The target was a STAS-like domain-containing protein from Xanthomonas.

Target sequence: MLTQTMKSTMFNVAKSFSRFPGGRRKDHGQFSGEEFRNKVTIPLLDSYDHVTFDLSGTVGYSSGFLDEAFGEIGKILGISEAKRRVTILAQDDPEAVETVWLRISEASAESR

Starting binder sequence: MTKEEAYNKMLDYFRDIWNSLDDPNEKDQLAEDQPGGLIDRIEDMLGRELTKEEVQEFNAKLAAHVAELRQ

All structures and binding effects described here were computed, and none was checked by experiment.

The first mutant changed the binder's isoleucine 17 to tryptophan and glutamate 49 to alanine, and the result was a large predicted loss. Ile17, in the first helix, had rested against the target's Val59, while Glu49, in a loop, had no lasting contact. The model could not place this mutant reliably. Tryptophan may have been too bulky, but the substitutions were not separated. The starting design remained the template, the best design so far and the basis for the next mutant.

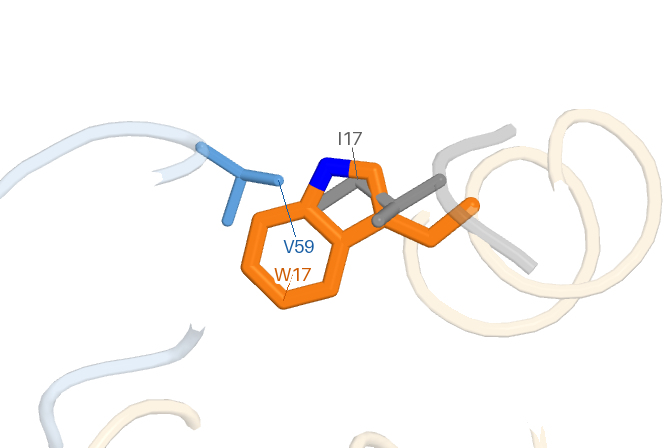
Isoleucine 17 to tryptophan beside the target's Val59, with the old side chain in gray, the new one in orange and the target in blue. Only one of the repeated predictions is pictured each time, with dashes for its possible hydrogen bonds; the text counts only contacts that most of the models share.

Changing glycine 37 to leucine, in the binder's second helix, improved predicted binding. Glycine had only grazed the target's Gly22 and Gly23. Leucine lay against the target's Gly22, Tyr61 and Ser62, probably filling space that glycine left empty, although the binder's Arg41 lost contact with Ser62. This mutant became the template.

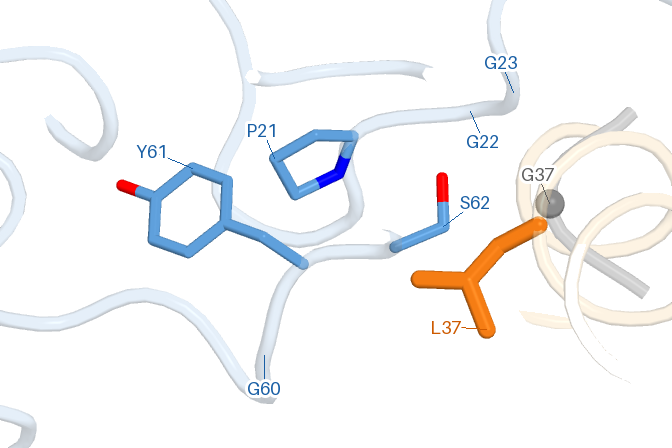
Glycine 37 to leucine, with the target's Pro21 to Gly23 and Gly60 to Ser62.

With glutamate 26 changed to tryptophan, the binder was less likely to bind, by the model. This second-helix glutamate had formed a salt bridge with the target's Arg19 and leaned on the neighboring Phe20. Tryptophan touched both residues, but its neutral ring apparently could not make up for the lost charge pairing.

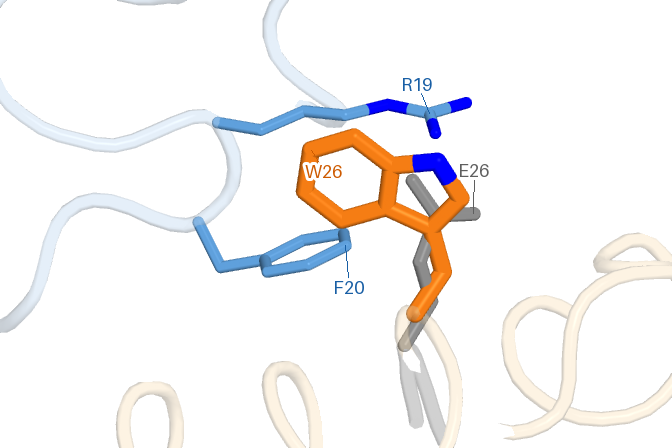
Glutamate 26 to tryptophan, with the target's Arg19 and Phe20.

Aspartate 40 to isoleucine, farther along that helix, sharply reduced predicted binding. Aspartate had sat against the target's Gly23 and Ser62, hydrogen bonding to Ser62 and to the backbone of Arg24. No dependable binding position emerged for the mutant. Isoleucine has neither a charge nor a hydrogen-bonding side chain, so it was probably a poor match for this polar site.

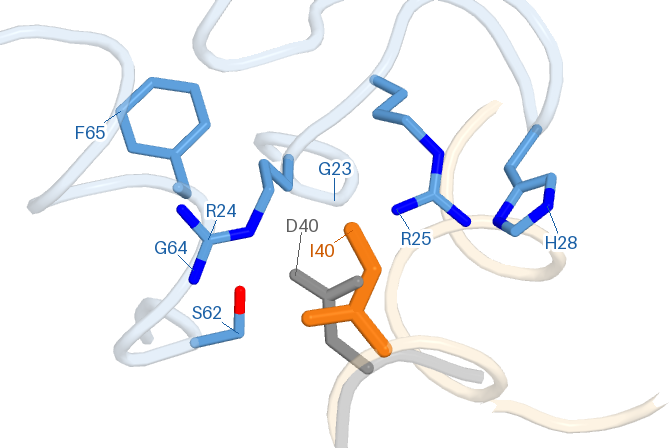
Aspartate 40 to isoleucine, laid onto the earlier design's pose, with target residues including Gly23, Arg24 and Ser62.

Leucine 37 to isoleucine, together with isoleucine 39 to leucine, was expected to give a much weaker binder. Position 37 still met the target's Gly22, Tyr61 and Ser62, and position 39 still only brushed its His28. Isoleucine and leucine differ in where they branch, which can affect fit, but the contacts did not explain the loss or show which substitution caused it.

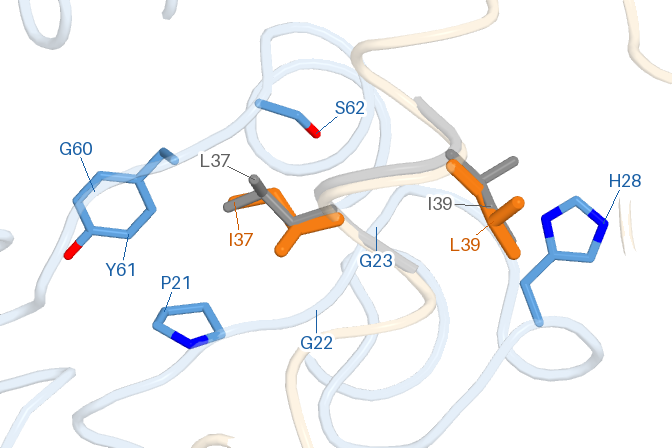
Leucine 37 to isoleucine and isoleucine 39 to leucine, with target residues including Gly22, His28, Tyr61 and Ser62.

A large predicted loss followed the substitution of leucine 21 to asparagine. From the loop between the binder's first two helices, leucine had nestled against the target's Phe20. The mutant's placement was too uncertain to read contacts from, but a small polar amide was plausibly a poor replacement for a hydrophobic side chain beside that ring.

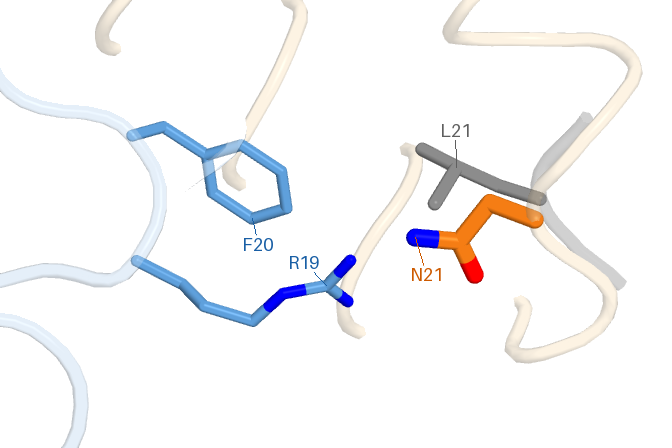
Leucine 21 to asparagine, with the target's Arg19 and Phe20.

When glutamate 32 was changed to proline, predicted binding fell steeply. Glutamate had hydrogen bonded to the target's Gln30, whereas proline made no persistent contact. Proline also lacks the backbone hydrogen that a helix relies on, so it may have distorted the second helix, which carried most of the interface.

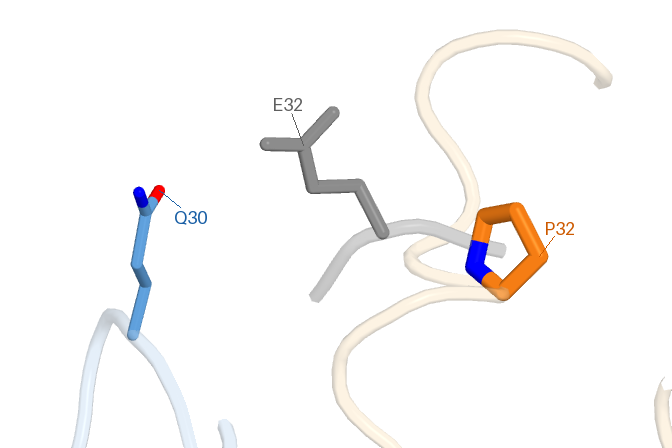
Glutamate 32 to proline, with the target's Gln30.

Next door, aspartate 33 to asparagine produced a predicted loss. Both side chains lay against the target's Phe20 and Phe31, and asparagine added a hydrogen bond to the Phe20 backbone. The negative charge may have mattered, but the contacts themselves offered no explanation.

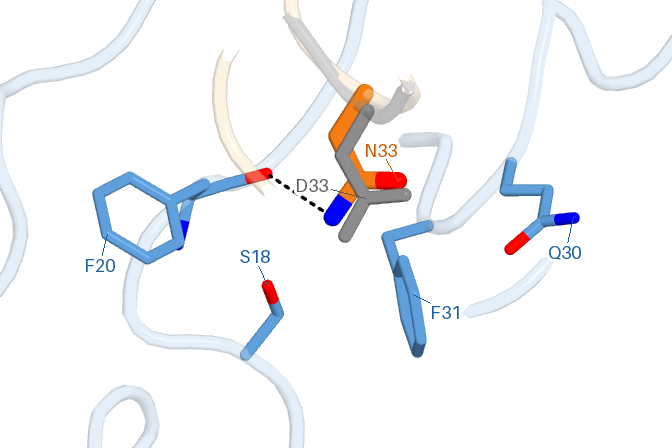
Aspartate 33 to asparagine, with the target's Ser18, Phe20, Gln30 and Phe31.

Leucine 37 to glutamine, combined with valine 55 to isoleucine, brought a large predicted gain. Glutamine kept leucine's contacts with the target's Gly22, Tyr61 and Ser62 and added hydrogen bonds to the backbone of Pro21 and Gly60, linking the loops on either side. In the binder's third helix, the longer isoleucine settled against the target's His28, which valine had scarcely reached. Either substitution could have contributed, and both were carried into the new template.

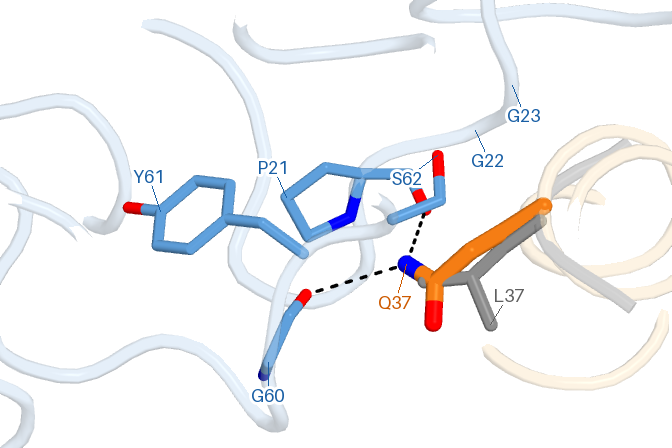
Leucine 37 to glutamine, with the target's Pro21 to Gly23 and Gly60 to Ser62.

Reverting glutamine 37 to leucine, with Ile55 kept, made the binder far less likely to bind, by the model. Leucine still touched the target's Gly22 and Tyr61, but the backbone hydrogen bonds and the Ser62 contact were gone. Elsewhere, the binder's Ile39 gained contact with the target's His28, and its Asp44 lost a hydrogen bond to the target's Ser63. This comparison isolated the value of Gln37, most likely because its amide could satisfy exposed backbone groups.

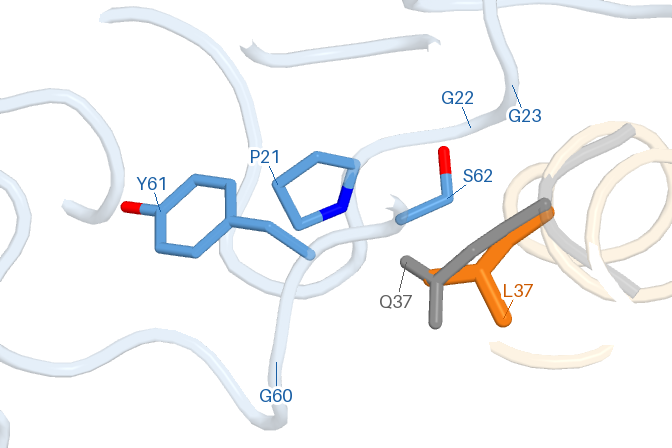
Glutamine 37 to leucine, with the target's Pro21 to Gly23 and Gly60 to Ser62.

Glutamate 26 to methionine reduced predicted binding. Methionine stayed against the target's Phe20 but gave up the salt bridge to Arg19. As with tryptophan, hydrophobic contact seemed an inadequate substitute for a negative charge here.

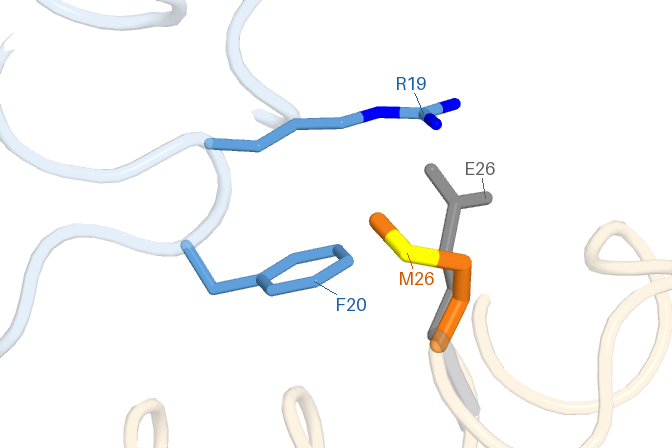
Glutamate 26 to methionine, with the target's Arg19 and Phe20.

The mutant with glutamine 34 changed to phenylalanine was expected to be a stronger binder. From the second helix, glutamine had made only glancing contact with the target's Phe20, Pro21 and Val59. Phenylalanine packed against Phe20 and Val59, and its ring probably suited those hydrophobic neighbors better. Although the binder's Asp44 lost its hydrogen bond to the target's Ser63, this mutant became the template.

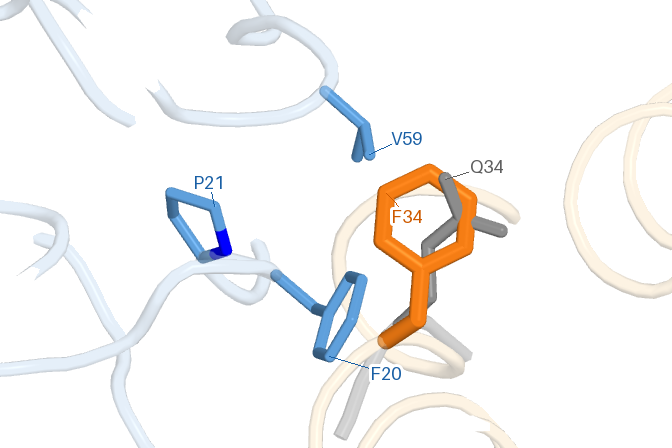
Glutamine 34 to phenylalanine, with the target's Phe20, Pro21 and Val59.

Pairing leucine 21 to aspartate with glycine 36 to histidine greatly reduced predicted binding. Position 21 traded its contact with the target's Phe20 for a salt bridge to Arg19. At position 36, glycine had just skimmed the target's Gly22, Gly23 and His28, while histidine pressed on His28 and Gly29 and hydrogen bonded to the His28 backbone. The binder's Asp44 regained its bond to Ser63, but its Asp33 and Phe34 both came away from Phe20, and Asp33 lost a hydrogen bond to the target's Ser18. The new contacts seemed to come at the expense of the Phe20 patch, though neither substitution could be blamed alone.

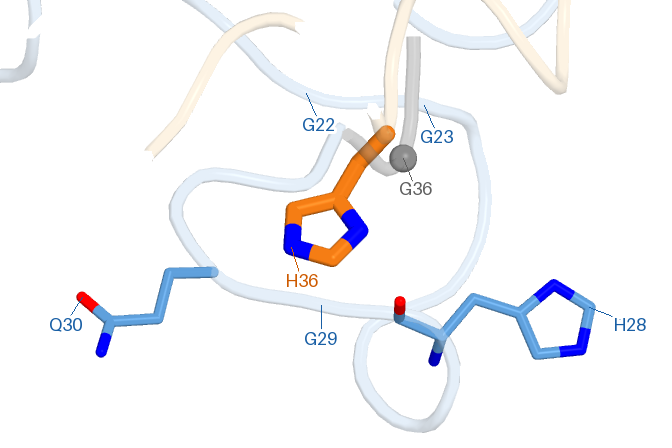
Glycine 36 to histidine, with the target's Gly22, Gly23, His28, Gly29 and Gln30.

For glutamine 37 to alanine, the outcome was a predicted loss. Alanine reached only the target's Gly22, giving up the contacts with Tyr61 and Ser62 and the backbone hydrogen bonds, while the binder's Asp40 gained contact with the target's Arg24. This again pointed to the amide. The contacts did not explain why alanine cost less than leucine had.

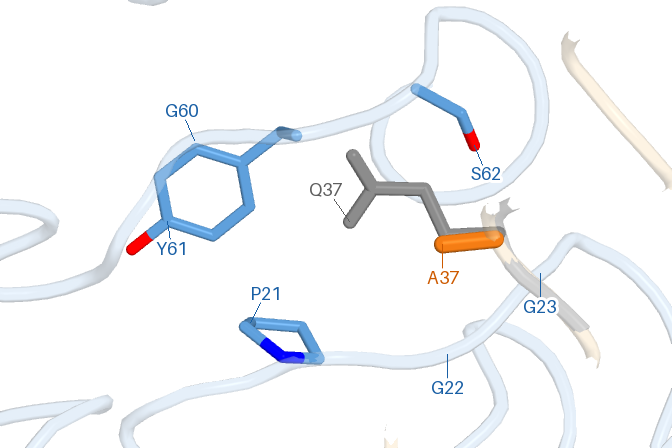
Glutamine 37 to alanine, with the target's Pro21 to Gly23 and Gly60 to Ser62.

Glycine 36 to glutamine left the binder much less likely to bind, by the model. Glutamine lay against the target's Gly23 and His28, and the binder's Arg41 and Asp44 picked up contacts with the target's Ser62 and Ser63, respectively. Yet Asp33 and Phe34 again left the target's Phe20, and Asp33 lost its bond to Ser18. Since this single substitution reproduced the losses seen with histidine, a large side chain here probably pushed the helix out of position.

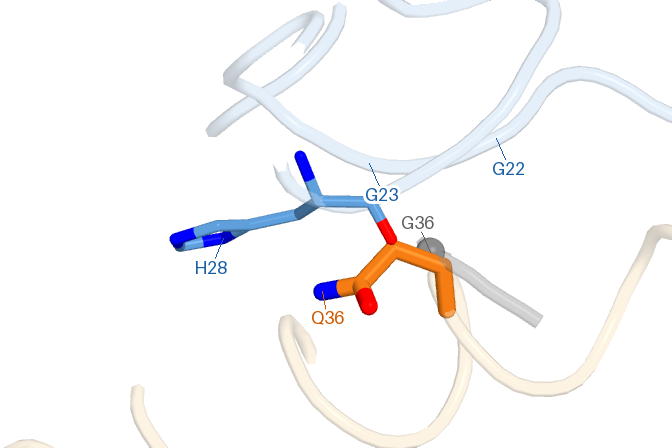
Glycine 36 to glutamine, with the target's Gly22, Gly23 and His28.

Predicted binding was reduced by phenylalanine 34 to methionine. Methionine held on to the target's Val59 but not Phe20. The binder's Asp33 also lost its hydrogen bond to the target's Ser18, while Asp44 regained its bond to Ser63. A broad aromatic ring apparently spanned this patch better than a flexible chain, whether polar or hydrophobic.

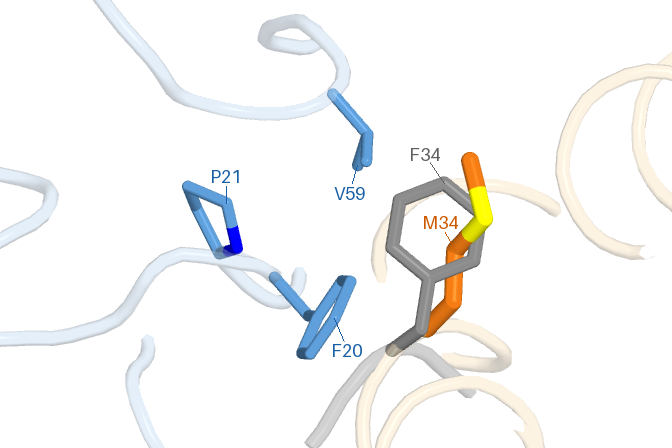
Phenylalanine 34 to methionine, with the target's Phe20, Pro21 and Val59.

Aspartate 40 to asparagine caused a large predicted loss. Asparagine preserved the contacts with the target's Gly23 and Ser62 and the hydrogen bonds to Ser62 and the Arg24 backbone. The binder's Ile55 slipped off the target's His28, and Asp44 bonded to Ser63. With so little changed locally, charge was the likely difference. The target's Ser63, Gly64 and Phe65 began a helix close by, and the start of a helix generally favors a negative group.

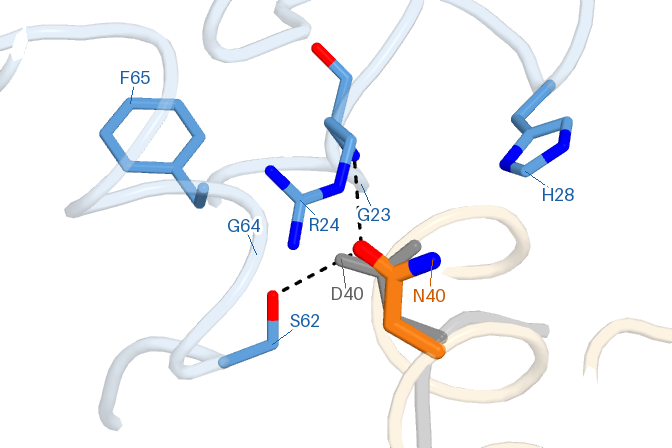
Aspartate 40 to asparagine, with the target's Gly23, Arg24, His28, Ser62, Gly64 and Phe65.

Aspartate 40 to glutamine was expected to yield a weaker binder. Glutamine still touched the target's Gly23 and Ser62, bonded to the Arg24 backbone and now reached His28, but lost the Ser62 hydrogen bond. The binder's Gly36 gained a backbone hydrogen bond with the target's Gly23, its Ile39 met His28, and its Glu43 formed a salt bridge with the target's Arg25. Meanwhile, its Ile17 left Val59 and its Ile55 left His28. The added contacts may have made the loss milder than with asparagine, but every neutral replacement tried fell short of aspartate.

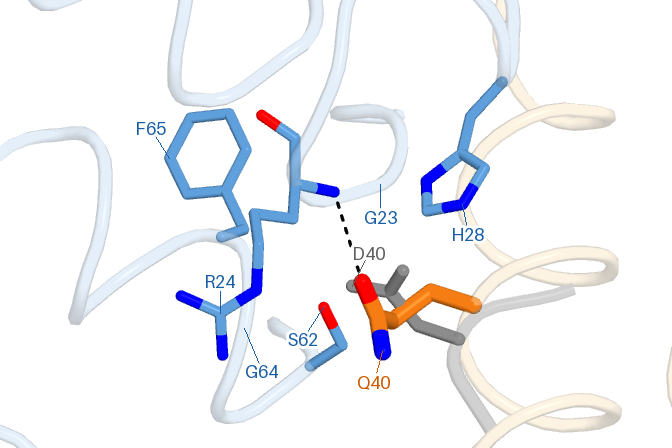
Aspartate 40 to glutamine, with the target's Gly23, Arg24, His28, Ser62, Gly64 and Phe65.

The best design overall carried glutamine 34 to phenylalanine, glycine 37 to glutamine and valine 55 to isoleucine. Its interface was modeled with confidence, and it was expected to be a much stronger binder than the starting design.

Final binder sequence: MTKEEAYNKMLDYFRDIWNSLDDPNEKDQLAEDFPGQLIDRIEDMLGRELTKEEIQEFNAKLAAHVAELRQ

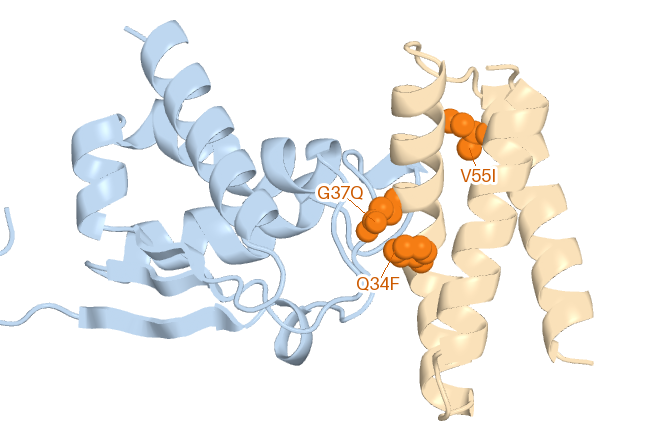
The whole final complex, with the target in pale blue, the binder in pale orange and the side chains that differ from the start as orange spheres.

Taken together, the predictions favored a binder that laid its second helix along the target's loops, with hydrophobic side chains around the target's Phe20 and Val59. On the binder, that meant an aromatic ring at position 34 and leucine at 21, accompanied by Ile17 and Leu30. Ile55 rested on the target's His28, although its own benefit was never isolated.

The polar positions called for specific chemistry. The model preferred glutamine at 37, hydrogen bonding to the target's backbone at Pro21 and Gly60. It also preferred acidic side chains: glutamate at 26 opposite the target's Arg19, aspartate at 33 near its Ser18, and aspartate at 40 between its Arg24 backbone and Ser62.

The predictions argued against neutralizing those acids, putting a polar residue at 21, introducing proline into the second helix, or replacing Gly36 with a large side chain. They favored keeping the Phe20 patch and these polar pairings intact over simply adding contacts, since several mutants gained contacts and still lost predicted binding.